# A helical minibinder against an archaeal DUF5615 protein

The target was a DUF5615 domain-containing protein from a Thermoproteota archaeon, or possibly one domain of it.

Target: MILVECYPDKKLVETMGFKALHSRGKGRAIAGVRREKSGSCVCLVDLDFESSLDNYVKGQVVNRKRISDLGIRVLCLSHGIVIALENNLEEFIIASAREAGVSLGKYNLSNDPASLHSQITGMNVPNRFIELLNDLNEKSRRMKALREILERAERGECPADA

Starting binder: QKNATDEEVKEIFEKILFFFREDGNDDLTPSNREYVYEVFSDWGVSEERIEKLIEKMVEELKQ

Structure prediction before any mutation:
Amino acid sequence: MILVECYPDKKLVETMGFKALHSRGKGRAIAGVRREKSGSCVCLVDLDFESSLDNYVKGQVVNRKRISDLGIRVLCLSHGIVIALENNLEEFIIASAREAGVSLGKYNLSNDPASLHSQITGMNVPNRFIELLNDLNEKSRRMKALREILERAERGECPADA
Amino acid sequence: QKNATDEEVKEIFEKILFFFREDGNDDLTPSNREYVYEVFSDWGVSEERIEKLIEKMVEELKQ
Repeated sequence: MILVECYPDKKLVETMGFKALHSRGKGRAIAGVRREKSGSCVCLVDLDFESSLDNYVKGQVVNRKRISDLGIRVLCLSHGIVIALENNLEEFIIASAREAGVSLGKYNLSNDPASLHSQITGMNVPNRFIELLNDLNEKSRRMKALREILERAERGECPADA
Repeated sequence: QKNATDEEVKEIFEKILFFFREDGNDDLTPSNREYVYEVFSDWGVSEERIEKLIEKMVEELKQ
């Protein structure tokens, strides 16, 4: 079970085949992986800005990796794994679509991160966003890499170690 | 996810209880009650069962 910040992130990982629990925030998601002892404790959060995670994970990081060409940050903690998207879900999805030659306009979704956020936020994530995610999961190198990273993390393997 | 198993419901309950204790809650605020409803409803748990889980969670928070 992956801890996620909100409902759009929940839908993302569910389209990849994971079970997810939305936490209503980055702090709860990161704190939640600290309490898991199963070895598959992983959360998915927005990076927001370069140092935004430092206060949540200070002194706990045992390995880290910046995968800049994929927009993915990996932080392996002593008790869990934090996966961060650069710089948020919306920017990651827009970059993934651009990479794959997929038009967000095909799904009546905006290419502007703030407008896209407004379209997908809340409990009732629109079906057109889920359709976009399924299309990207098939076509985007970033989405495929994210799924592989999450699979390794859920097995208790630090994705930074490879 | 539809039709969460009893084990899944138990796991979710324990994680939510952990979140509320980390926030320093001694009781279930209206906002946190809504959060419990949203989570369990999304996992396909019936409203009747959610009310029982909330009662149990209020009791656990007092301890």

The site centred on the target's Leu3, Leu21 and His22, in strands, bordered by Arg24 in a loop and Arg28 and Gly32 in helical structure. The 63-residue binder met it with its first two helices. All structures and effects described here were computed, and none was confirmed by experiment.

## The two contact helices and their margins

The first mutant changed Glu8 to Gln, Phe18 to His and Tyr35 to Ser. On the target, Glu8 had paired with Lys19, Phe18 had touched Ala31 and Gly32, and Tyr35 had lain along His22, Ser23 and Arg24, hydrogen-bonding to the His22 backbone. The predicted effect was strongly negative. No reliable pose emerged, so the loss of charge could not be separated from the changes in the rings.

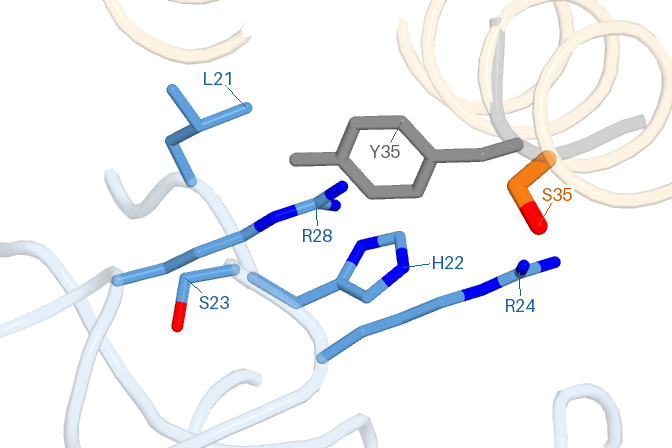
Tyr35 to Ser, laid onto the incumbent's pose near target His22 and Arg24, with the old side chain gray, the new one orange and target residues blue. Each close-up shows one of several predicted models, with close polar atoms joined by dashes; the text follows the consensus of the predictions, so the two can differ.

Glu51 to His altered a position in the binder's third helix that had no steady contact with the target. The predicted effect was neutral, and the starting design remained the incumbent. Histidine made no lasting contact either, which probably explained the indifference.

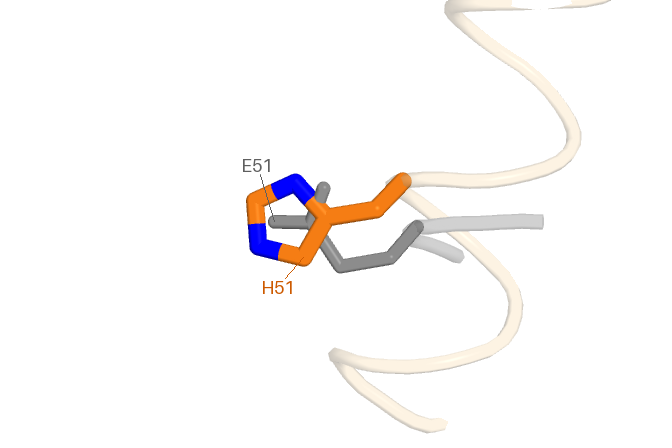
Glu51 to His, with no target residue close enough to draw.

Next came Glu11 to Met with Trp43 to Ile. Glu11 had grazed the target's Met1, while Trp43 had rested against Met1 and Lys19. The calculation had no real preference, and neither substitution was kept. Met11 only brushed target Ser38 and Gly39, and Ile43 lost touch with the target. The binder's Lys15 and Phe19 gained contacts, perhaps offsetting the losses.

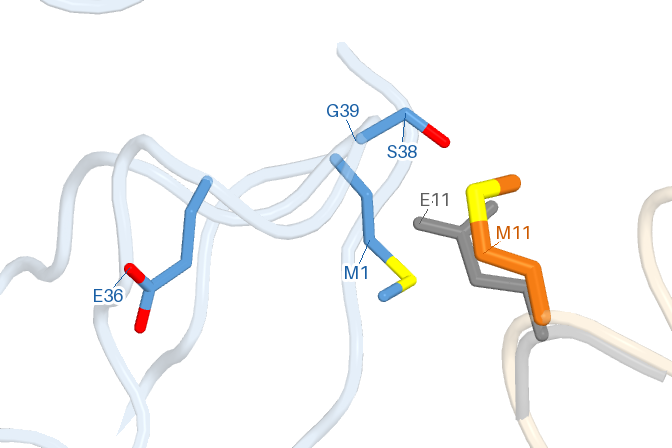
Glu11 to Met, beside target Met1, Ser38 and Gly39.

Another mutant combined Glu11 to Arg, Tyr35 to Asn and Asp42 to Leu. Besides the contacts of Glu11 and Tyr35, this involved Asp42's salt bridge to target Lys10 and its proximity to the like-charged target Glu14. The set was predicted to weaken binding greatly, and the binder could not be placed with confidence. Leucine could not pair with lysine, and asparagine lacked tyrosine's reach; either might have mattered.

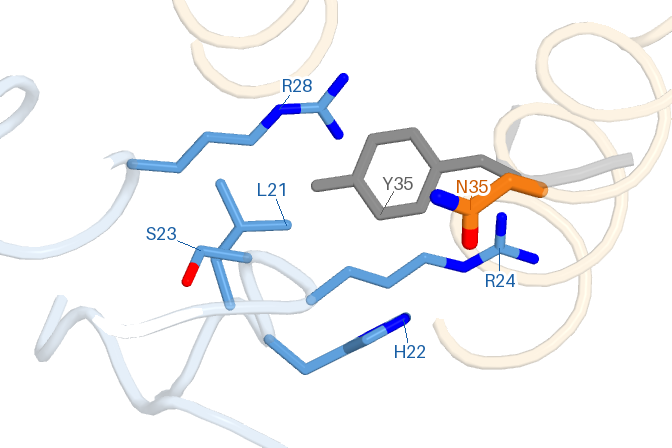
Tyr35 to Asn, laid onto the incumbent's pose near target His22, Ser23 and Arg24.

Phe18 to Asn and Tyr35 to Trp replaced the rings lying against the target's Ala31 and Gly32 and its His22 to Arg24 stretch, respectively. The calculation disfavored the pair. The pose was uncertain, leaving it open whether the small polar residue or the larger ring was responsible.

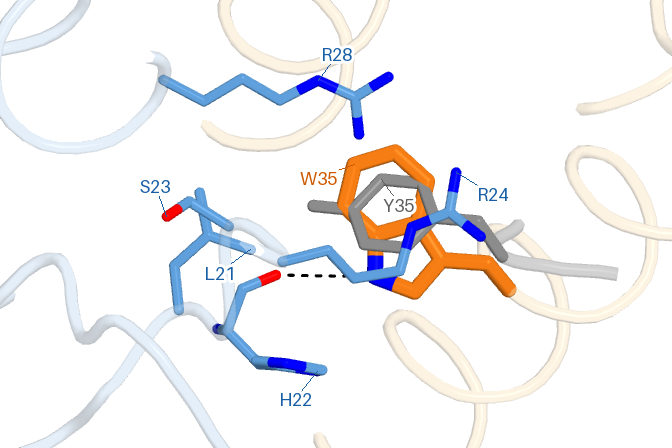
Tyr35 to Trp, near target His22, Ser23 and Arg24.

Tyr35 to Arg was then paired with Glu38 to Gly. Both old residues had engaged target Arg24, Glu38 through a salt bridge; Glu38 had also hydrogen-bonded to target Tyr7 and touched Met123. A large negative effect was predicted, with no dependable pose. Plausibly, adding a positive charge beside Arg24 while removing its partner was costly, and glycine may have loosened the helix.

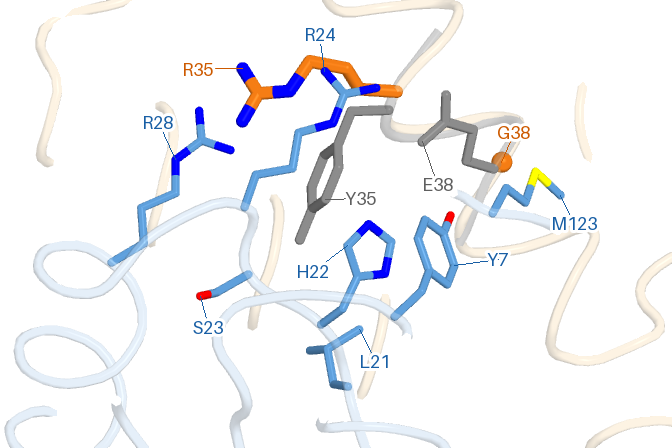
Tyr35 to Arg and Glu38 to Gly, laid onto the incumbent's pose near target Tyr7, His22, Arg24 and Met123.

## Around the target's Met1 and Leu21

Glu11 to Met returned, with Lys15 to Gln and Ser31 to Asp. On the target, Glu11 had skimmed Met1, Lys15 had touched Met1 and Leu21, and Ser31 had made a backbone hydrogen bond with Arg24. This mutant was predicted to strengthen binding and became the incumbent. Met11 settled against Met1, while Asp31 only grazed Arg24. Gln15 touched Leu3 and Leu21 and hydrogen-bonded to the backbones of target Gly32 and Ser40. A neutral amide seemed well suited to greasy surroundings edged by backbone, although no substitution could be credited alone.

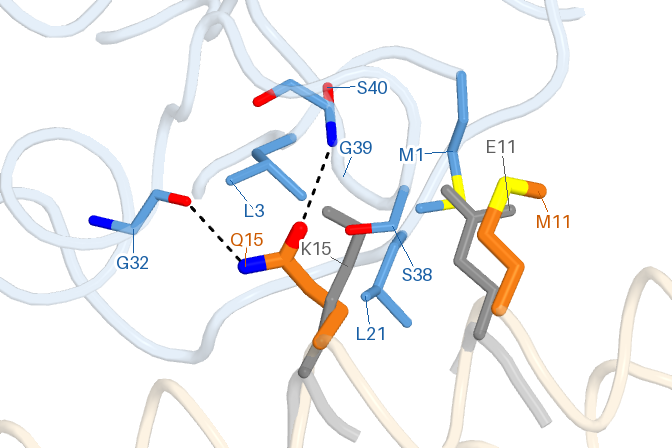
Lys15 to Gln and Glu11 to Met, among target Met1, Leu3, Leu21, Gly32 and Ser40.

Trp43 to Ile was now made by itself, replacing a ring that touched only target Lys19. The predicted effect was positive, and the substitution was carried forward. Ile43 made no steady contact, so the contacts did not explain the gain. The same change had been part of a neutral mutant earlier, suggesting that its value depended on context.

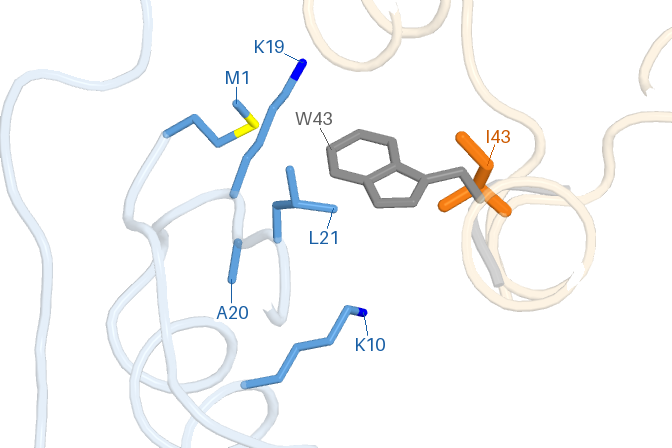
Trp43 to Ile, near target Met1, Lys19 and Leu21.

## The central aromatic positions and their neighbours

The following mutant carried Phe19 to Trp, Tyr35 to Trp and Glu51 to His. Phe19 had nestled among the target's Leu3, Leu21, Ser23, Arg28 and Gly32, Tyr35 had held His22 and Arg24, and Glu51 had been clear of the target. The calculation strongly disfavored it. Trp19 hydrogen-bonded to the Arg28 backbone, but Trp35 retained only Arg24, and the binder's Glu38 lost its salt bridge. With His51 still out of contact, the enlarged rings were the likelier cause.

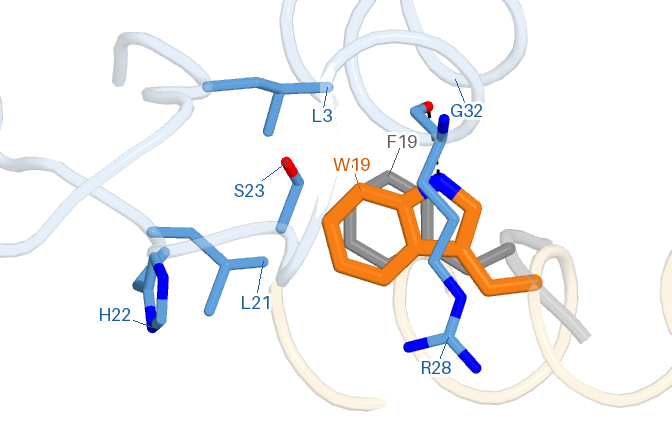
Phe19 to Trp, among target Leu3, Leu21, Ser23, Arg28 and Gly32.

Phe19 to Trp was then tested alone in the same pocket. It was predicted to weaken binding. Tryptophan kept phenylalanine's neighbours and added the bond to the target's Arg28 backbone, while the binder's Asn32 lost its own bond to Arg28. The pocket may have fitted the smaller ring better, despite the new hydrogen bond.

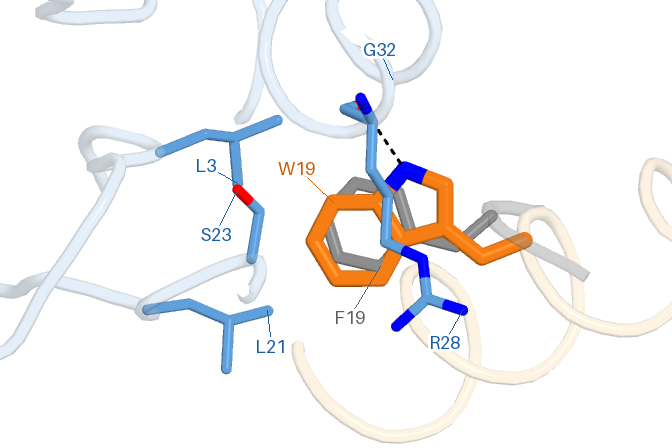
Phe19 to Trp, beside target Leu3, Leu21 and Arg28.

Tyr35 to Trp, also alone, replaced the ring that lay against target His22 and Arg24 and bonded to the His22 backbone. Here the predicted effect was large and negative. Trp35 lost His22 altogether, the binder's Glu38 no longer paired with Arg24, and its Asn32 switched from Arg28 to Arg24. Tyrosine apparently offered both a ring of the appropriate width and a hydroxyl positioned to reach the backbone.

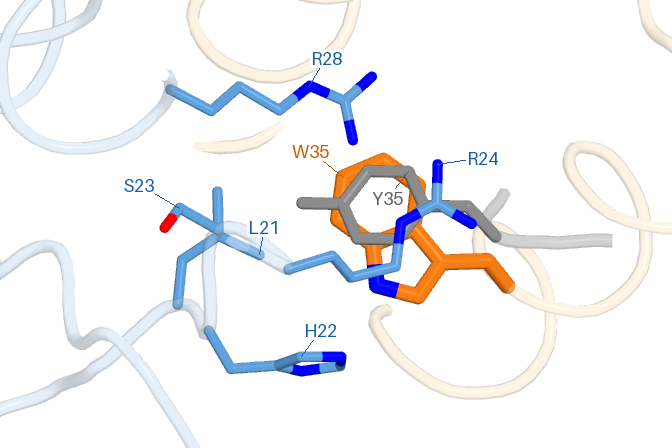
Tyr35 to Trp, facing target His22, Arg24 and Arg28.

Gln15 to Leu exchanged an amide that touched the target's Met1, Leu3 and Leu21 and hydrogen-bonded to its Gly32 backbone. The substitution was disfavored by the calculation. Leu15 touched target Leu3 and Arg35, and the binder's Phe18 and Phe19 shifted their contacts. Leucine's side chain could not hydrogen-bond, which suggested that this position needed a polar tip as well as nonpolar surface.

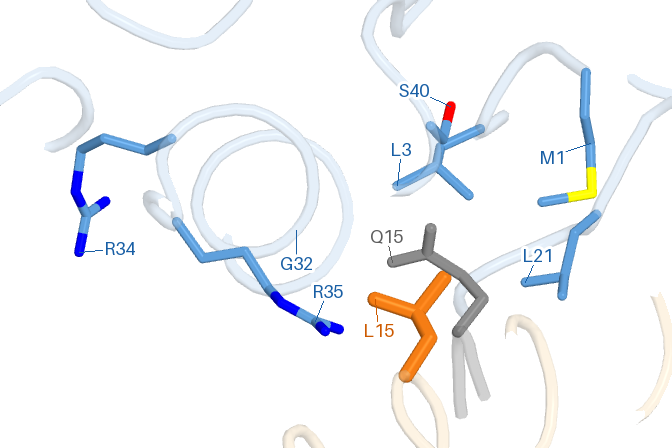
Gln15 to Leu, among target Leu3, Leu21, Gly32 and Arg35.

## The arginine-lined edge

Phe19 to Trp was revisited with Asn32 to Asp, altering both the pocket residue and a hydrogen-bond partner of target Arg28. The prediction was for weaker binding. Trp19 sat as it had alone, and Asp32 found no steady partner despite its complementary charge. The tryptophan could have accounted for the result.

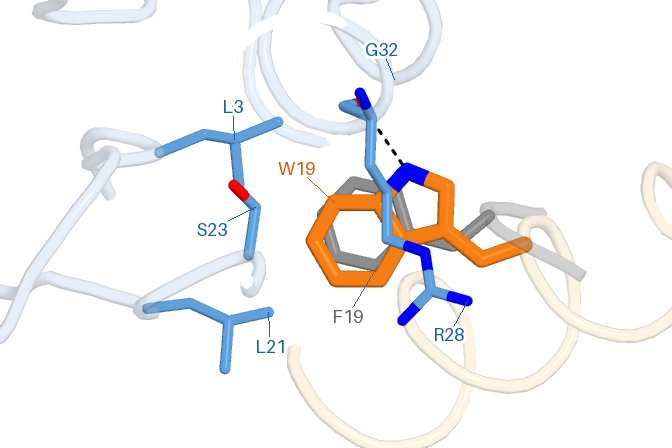
Phe19 to Trp, near target Leu21, Ser23, Arg28 and Gly32.

Phe18 to Ile came with Asn32 to Ser. Phe18 had by now been resting on target Gly32 and Arg34, and Asn32 had bonded to Arg28. The calculation favored this mutant, and it became the incumbent. Ile18 kept the same neighbours, while Ser32 had no lasting contact. The binder's Glu22 gained a salt bridge to target Arg34 and contact with Ala31, and its Glu38 gained a hydrogen bond to target His22. The smaller isoleucine may have made room for Glu22, but the two substitutions were not separated.

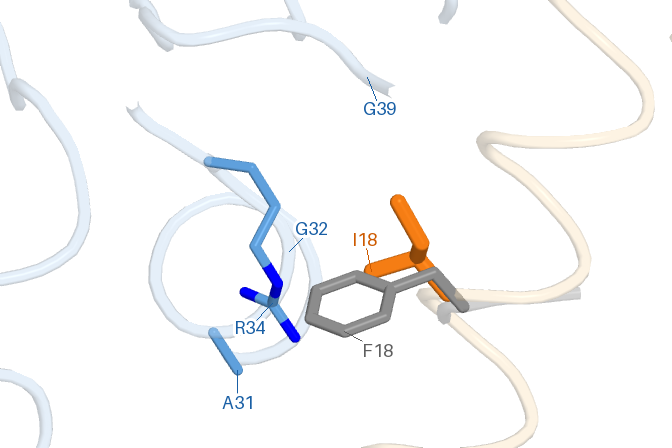
Phe18 to Ile, beside target Ala31, Gly32 and Arg34.

A further mutant joined Ile12 to Val, Phe20 to Glu and Tyr35 to Trp. On the target, Ile12 had touched Leu21, Phe20 had brushed Arg28, and Tyr35 had held His22 and Arg24. The predicted effect was negative. Glu20 formed salt bridges with Arg24 and Arg28, but Val12 merely grazed Met1, Trp35 again lost His22, and the binder's Glu38 let go of Tyr7. The new ion pairs apparently did not make up for these losses.

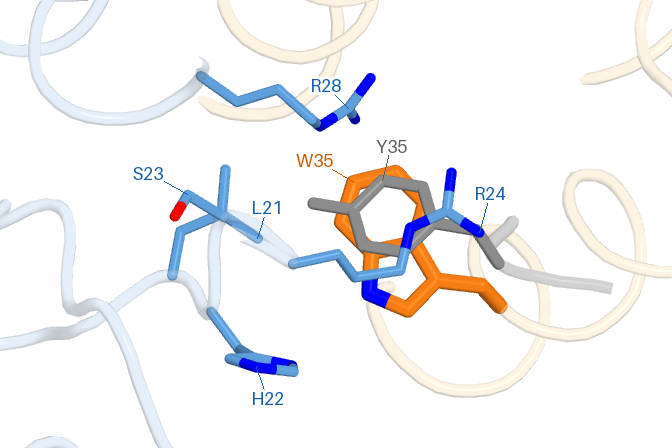
Tyr35 to Trp, alongside target His22, Ser23 and Arg24.

Glu8 to Met, Tyr35 to Arg and Asp42 to Glu replaced the partners of target Lys19, of His22 and Arg24, and of Lys10, respectively. Together they were predicted to weaken binding severely. No trustworthy pose was found. Removing the tyrosine was a likely contributor, since every mutant lacking it had been disfavored.

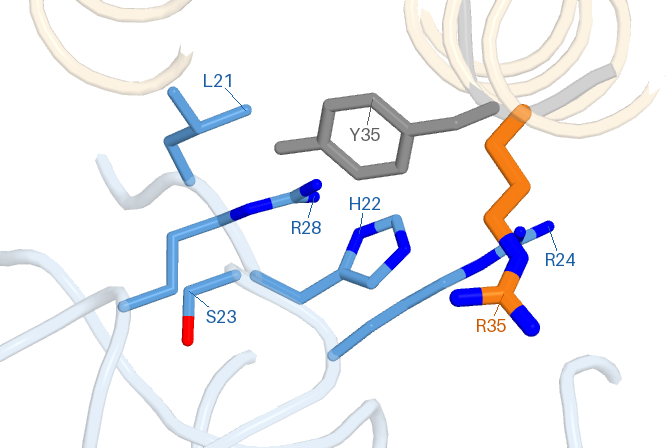
Tyr35 to Arg, laid onto the incumbent's pose near target His22, Arg24 and Arg28.

## The interface as a whole

The best design carried Glu11 to Met, Lys15 to Gln, Phe18 to Ile, Ser31 to Asp, Asn32 to Ser and Trp43 to Ile. The calculation favored it over the start by a wide margin and modelled its interface with confidence.

Final binder: QKNATDEEVKMIFEQILIFFREDGNDDLTPDSREYVYEVFSDIGVSEERIEKLIEKMVEELKQ

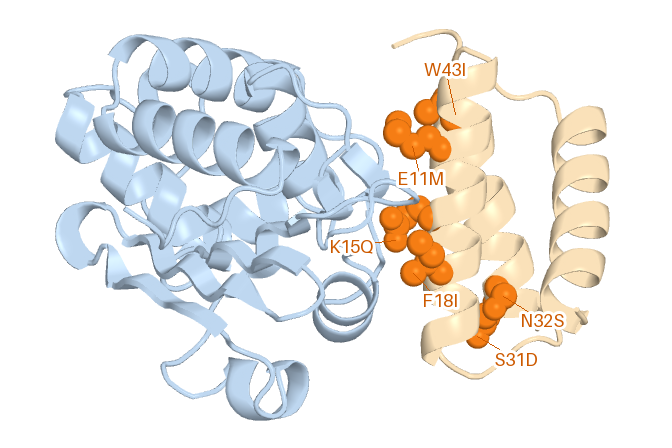
The final complex, with the target pale blue, the binder pale orange and the side chains that differ from the start as orange spheres.

The predictions favored a binder with Tyr35 against the target's His22 and Arg24, Phe19 in the pocket by Leu3 and Leu21, and Gln15 reaching the Gly32 and Ser40 backbones. Nonpolar Met11, Ile12, Ile18 and Val39 surrounded this core. Acidic residues met the basic rim: the binder's Glu8, Glu22, Asp23, Glu38 and Asp42 paired with the target's Lys19, Arg34, Arg28, Arg24 and Lys10, respectively, although none was tested singly. Binder positions 32, 43 and 51 needed no steady target contact. The calculation argued against a larger ring at position 19, a purely nonpolar leucine at 15 and, most consistently, replacing the tyrosine at 35.